Client: The target is antibiotic biosynthesis monooxygenase from Pseudomonadota: MFLAMNRFQVIKDKAGDFEAMWLGRDSDLPNNPGFVEFRLLRGPEHEDYILYASHTFWESEADFVTWTKSESFRKAHKNAGKASDPVTIGHPNFESFETLQTIGKSGG

The starting minibinder is: HNSPGESEASEEEKKKLEKEMEKAYKELEKAIDEAEKKLSPETREEMNKRMNDLYAVFWEYYQKFGFPPDFKYFAFLLFFLNQ

All structures and binding effects here come from computation, not experiment.

What about D to Y at position 33, M to Y at 51, F to T at 71 and F to E at 74?

Consultant: Binder D33 pairs with target K69, M51 lies against target F64 and F94, and both binder phenylalanines are peripheral. Predicted binding is reduced. Y51 keeps those partners, but the salt bridge disappears, a plausible cost.

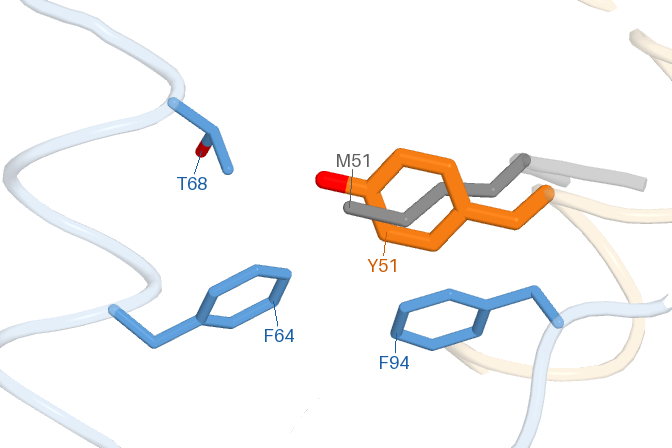
M to Y at position 51, old side chain gray and new orange, with target F64, T68 and F94 in blue. Throughout, dashed lines are the polar contacts of just the one model drawn; the text counts only contacts that most of the models share.

Client: And F to Q at position 74, A to G at 75 and F to M at 80?

Consultant: The first two skim the target, while F80 meets target N6 and F94. This variant comes out ahead in the prediction and becomes the baseline. The binder shifts and G75 hydrogen-bonds to target F73, backbone to backbone, perhaps because glycine allows a closer approach.

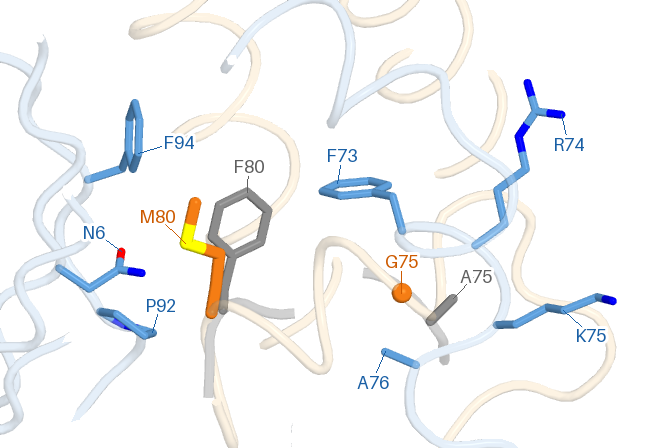
F to M at position 80 and A to G at 75, with target N6, F73 and F94.

Client: W to H at position 59, G to L at 75, L to S at 78 and N to V at 82?

Consultant: W59 covers target P86, T88, G90 and H91, G75 makes that backbone bond, and the others touch little. Predicted binding is greatly reduced. H59 bonds to target G90 but covers less, and L75 trades its bond for packing; either may hurt.

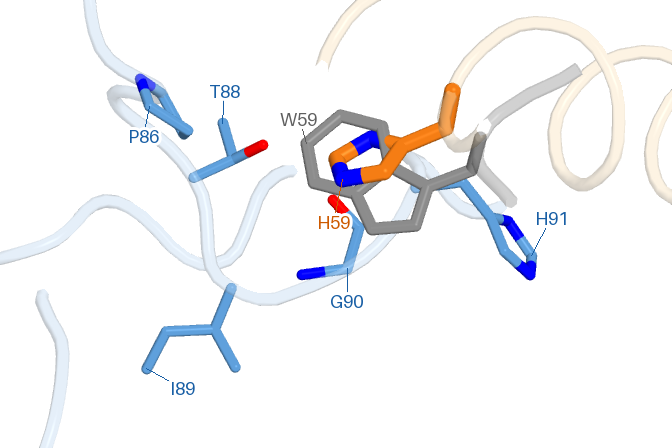
W to H at position 59, with target P86, G90 and H91.

Client: L to W at position 39, with R, W and M to N at 44, 59 and 80?

Consultant: L39 touches target E61 and A62, R44 pairs with target E61 and E98, W59 covers its loop, and M80 is marginal. The combination is predicted to be very damaging. No reliable complex emerges, possibly because asparagine supplies neither charge nor bulk.

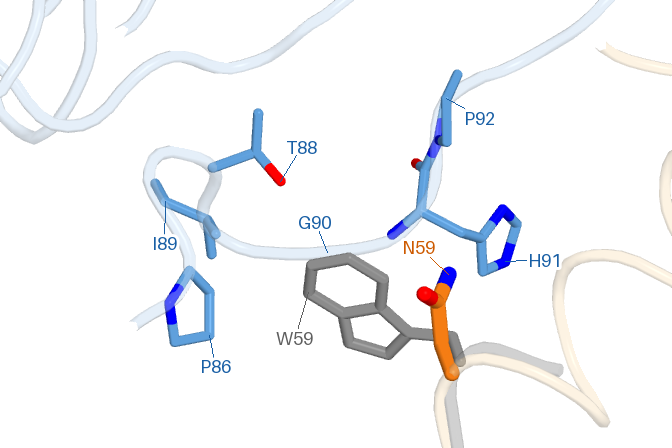
W to N at position 59, overlaid on the earlier pose, with target P86 and H91.

Client: E to S at position 36 and L to V at 78?

Consultant: E36 forms a salt bridge with target K69; L78 has no steady partner. Predicted binding is reduced. V78 stays unengaged, and short, neutral serine cannot keep the bridge, the likely cause.

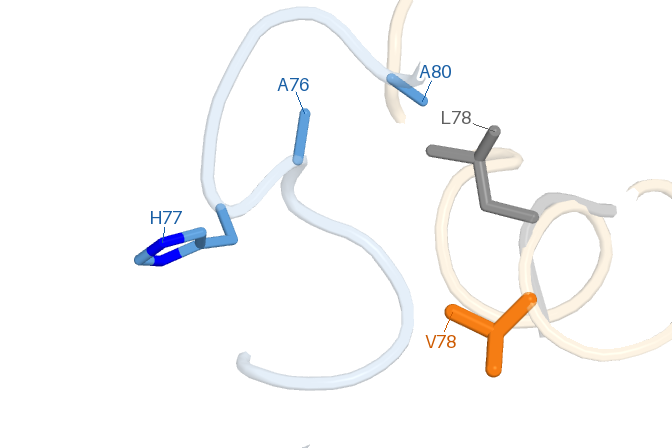
L to V at position 78, with target A76, H77 and A80.

Client: D to R at position 33, E to P at 36 and Y to F at 55?

Consultant: Both acids pair with target K69, and Y55 hydrogen-bonds to target N6. This comes out far behind in the prediction, without a dependable placement. Arginine may repel the lysine, and proline may disrupt the first helix.

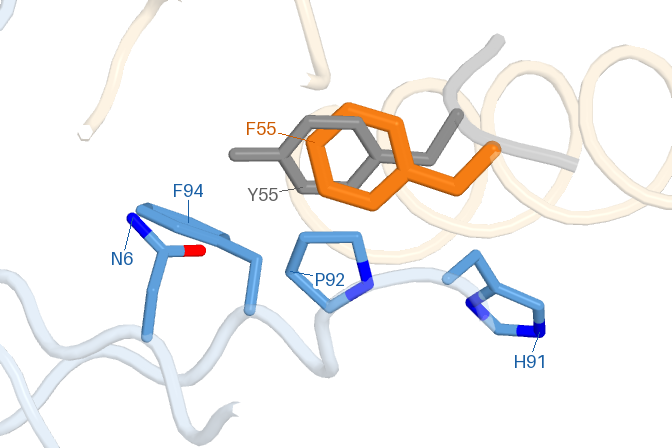
Y to F at position 55, with target N6, H91, P92 and F94.

Client: I to S at position 32, R to K at 44, N to I at 52 and W to Y at 59?

Consultant: Their target partners include K69, E98, the F94 backbone and H91, respectively. Predicted binding is sharply reduced. The arrangement is too uncertain for contacts to explain why.

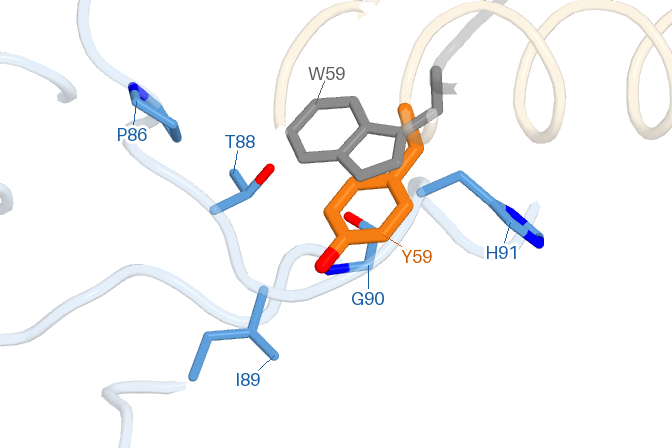
W to Y at position 59, with target P86, G90 and H91.

Client: R to F at position 44, M to F at 51, F to A at 67 and Q to M at 83?

Consultant: R44 bridges target E61 and E98; the others touch target F94, A80 and R25, respectively. The set is predicted to be damaging. In a shifted pose, F44 reaches target F2 and F97, packing that probably cannot repay the lost salt bridges.

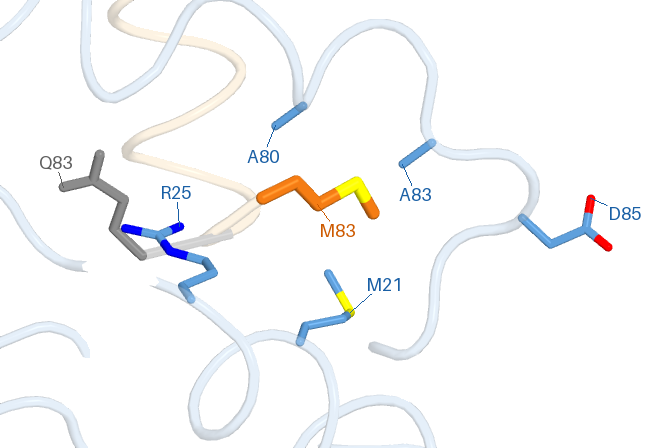
Q to M at position 83, old binder overlaid on the new pose, with target M21 and R25.

Client: Y to F at position 62 and Q to V at 74?

Consultant: Y62 hydrogen-bonds to the target S84 backbone, while Q74 only grazes the surface. The pair comes out behind in the prediction. F62 rests on target P86 instead, and the binder moves, losing G75's bond too. Both missing bonds may matter.

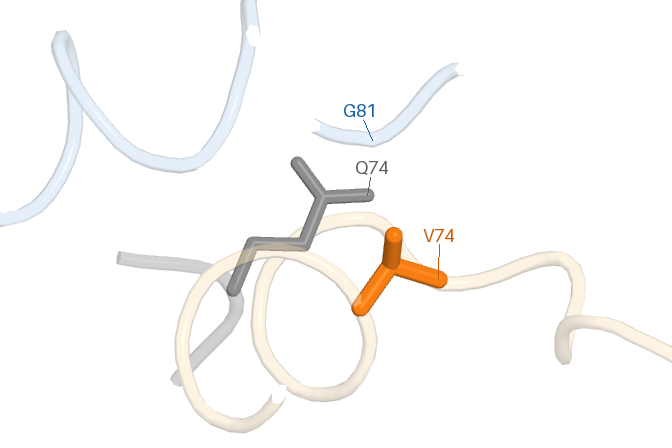
Q to V at position 74, old binder overlaid on the new pose, with target G81.

Client: E to K at position 11, Y to F at 55, W to Y at 59 and F to P at 67?

Consultant: E11 has no partner, Y55 bonds to target N6, W59 covers the loop, and F67 touches target A80. Predicted binding is improved, giving a new baseline. F55 keeps target H91 and P92, Y59 bonds to the target G90 backbone, and a shift brings binder F79 onto target R25 and H77, which may help. Both aromatic substitutions appeared in earlier losing variants, so context evidently matters.

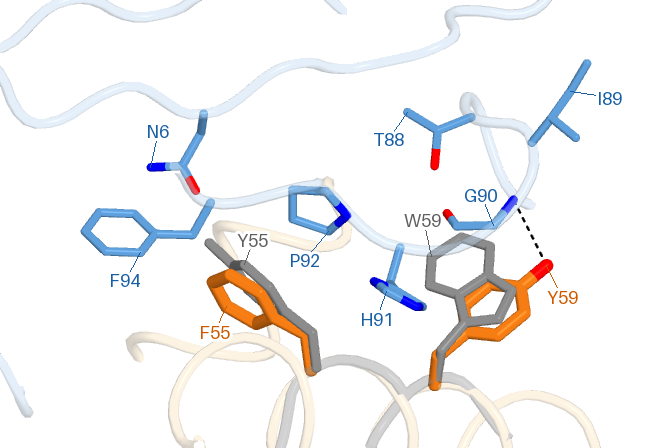
Y to F at position 55 and W to Y at 59, with target G90, H91 and P92.

Client: L to K at position 39, M to Y at 47 and 51, and K to Q at 72?

Consultant: L39 touches target E61 and A62, the methionines cover target F64, F73 and F94, and K72 adjoins target R74. This is predicted to be highly damaging. No convincing complex forms; perhaps two rigid rings overcrowd the patch.

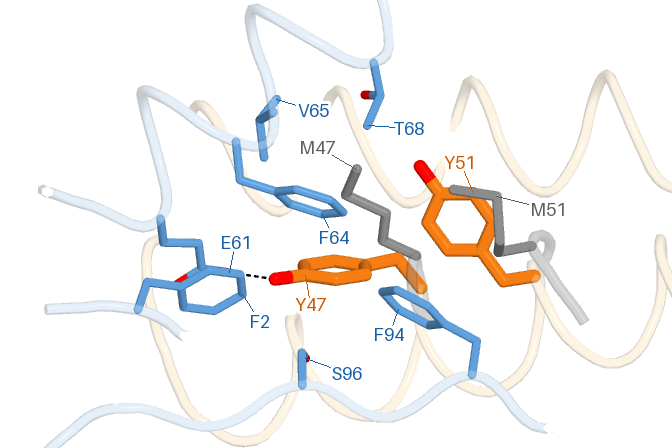
M to Y at positions 47 and 51, with target F64, V65 and F94.

Client: E to Q at position 36, N to Y at 48, Y to T at 59 and Y to W at 73?

Consultant: In order, they engage target K69, S96, G90 and F73. The variant comes out far behind in the prediction. Its placement is unreliable, possibly from disturbing several polar anchors at once.

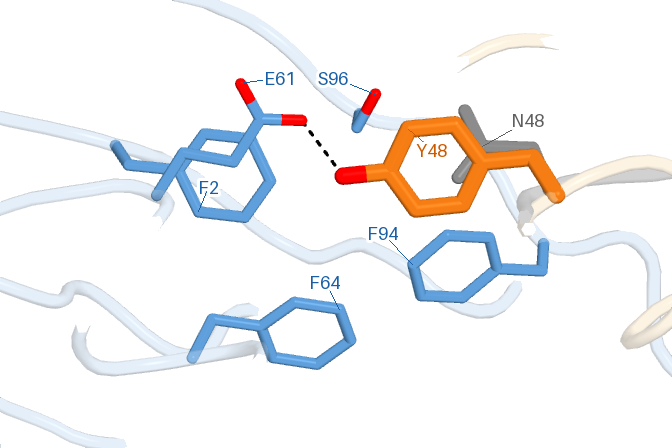
N to Y at position 48, with target F94 and S96.

Client: R to K at position 44, N to W at 52 and Q to K at 83?

Consultant: R44 holds the target glutamates, N52 bonds to the target F94 backbone, and Q83 is loosely engaged. Predicted binding is heavily reduced, with no trustworthy pose. Changing 44 and 52 together has fared badly before, suggesting at least one needs its original geometry.

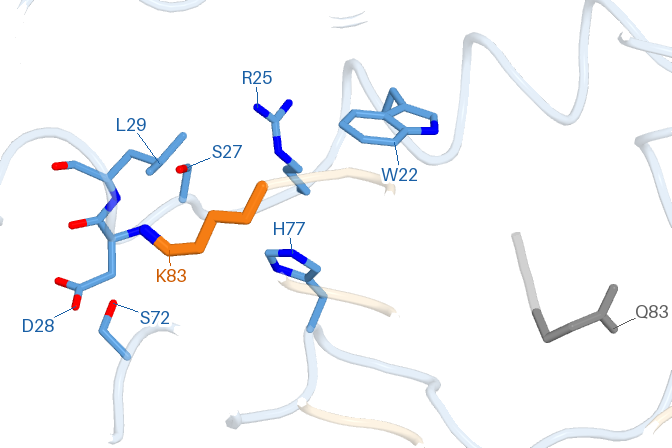
Q to K at position 83, overlaid on the earlier pose, with target W22, R25 and L29.

Client: M to Q at position 47 and F to H at 79?

Consultant: M47 covers target F64, V65 and T68; F79 meets target M21, W22, R25 and H77. The pair is predicted to be damaging. Q47 hardly engages and H79 loses target M21, so these sites probably prefer nonpolar side chains.

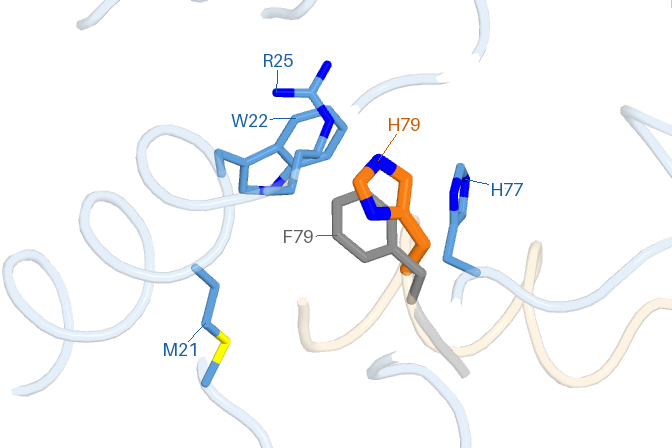
F to H at position 79, with target M21, W22, R25 and H77.

Client: I to S at position 32, E to F at 36, Y to I at 62 and L to M at 81?

Consultant: I32 and E36 hold target K69, Y62 brushes target S84, and L81 touches target H91. Predicted binding is strongly reduced. The binder shifts and F36 finds target A62 and V65, but the weakened hold on the lysine likely costs more.

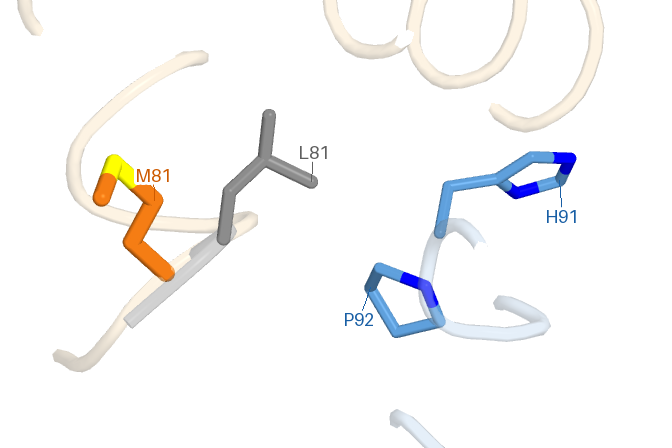
L to M at position 81, with target H91 and P92.

Client: M to F at position 80 and Q to N at 83?

Consultant: M80 now nestles among target N6, F8, W22 and P92; Q83 remains loose. This comes out far behind in the prediction. F80 moves to target F73 and F94, and N83 meets target L29. The ring may fit methionine's niche poorly.

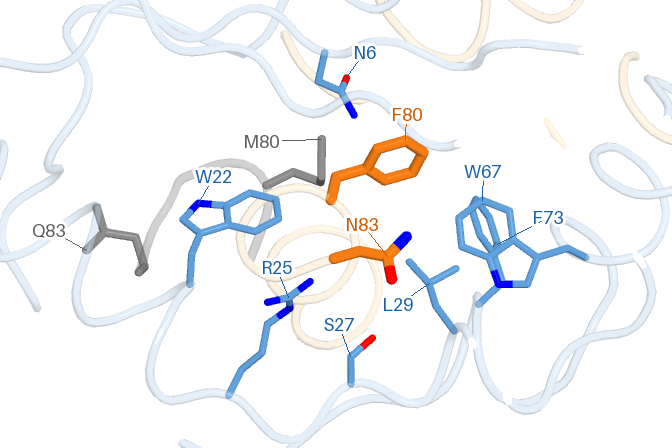
Q to N at position 83 and M to F at 80, old binder overlaid on the new pose, with target W22, L29 and F73.

Client: A to Y at position 56 and L to V at 78?

Consultant: They touch target H91 and G81, respectively. Predicted binding is reduced. Y56 gains no partner, V78 nearly disengages, and a shift costs binder M47 and M51 some packing, a possible explanation.

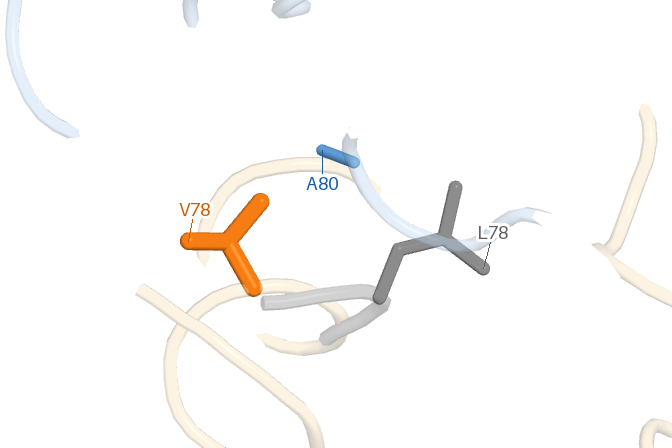
L to V at position 78, old binder overlaid on the new pose, with target A80.

Client: R to L at position 44, G to D at 75 and F to T at 79?

Consultant: R44 pairs with the target glutamates, G75 skims a loop, and F79 lies against target W22 and its neighbors. The set is predicted to be severely damaging. L44 reaches target S96 and F97, and T79 target W67 and H77, probably poor compensation for lost charge and aromatic bulk.

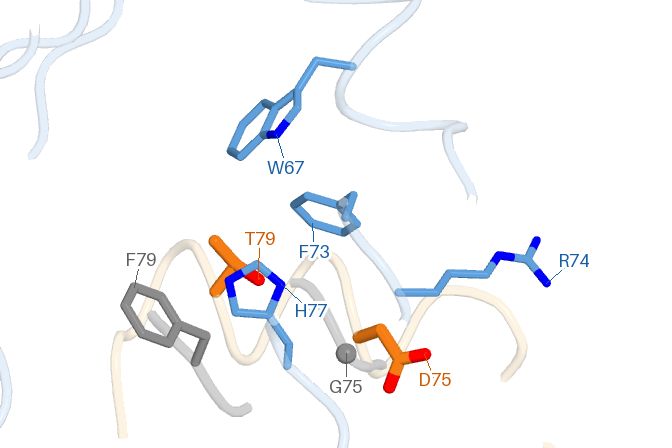
F to T at position 79 and G to D at 75, old binder overlaid on the new pose, with target W67, F73 and H77.

Client: L to D at position 78 and Q to H at 83?

Consultant: L78 rests on target G81, while Q83 makes only glancing contacts. The pair is predicted to be advantageous and is kept. In a shifted pose, D78 hydrogen-bonds to target H77, while H83 lies against target L29 and W67 and makes a backbone bond to target S54. Together they may anchor the binder's tail.

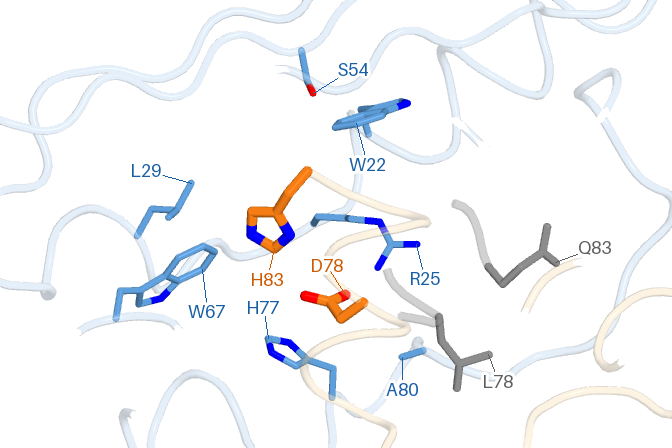
Q to H at position 83 and L to D at 78, old binder overlaid on the new pose, with target L29, S54, W67 and H77.

Client: Which design is best overall?

Consultant: That variant, which comes out far ahead of the start in the prediction, with a confidently modelled interface: HNSPGESEASKEEKKKLEKEMEKAYKELEKAIDEAEKKLSPETREEMNKRMNDLFAVFYEYYQKFGPPPDFKYQGFLDFMLNH

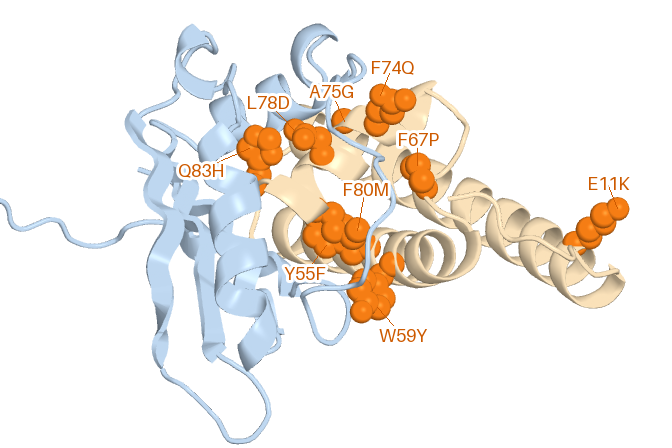
The final complex, target pale blue and binder pale orange, with side chains that differ from the start as orange spheres.

Client: What does this target want from a binder?

Consultant: The predictions favor charged anchors around a hydrophobic center. That means acids at binder positions 33 and 36 for target K69, and arginine at 44 for target E61 and E98. Methionines at 47 and 51 and phenylalanine at 79 cover the patch around target F64 and F94, while asparagines at 48 and 52 hydrogen-bond to the target's strand. Aromatics at 55 and 59 suit the loop around target H91, with tyrosine at 62 bonding to nearby backbone. At the tail, the favored combination is D78, M80 and H83.

They disfavor removing the salt bridges, making the center polar or crowding it with extra rings. Since the substitutions came in groups, each individual preference remains an inference.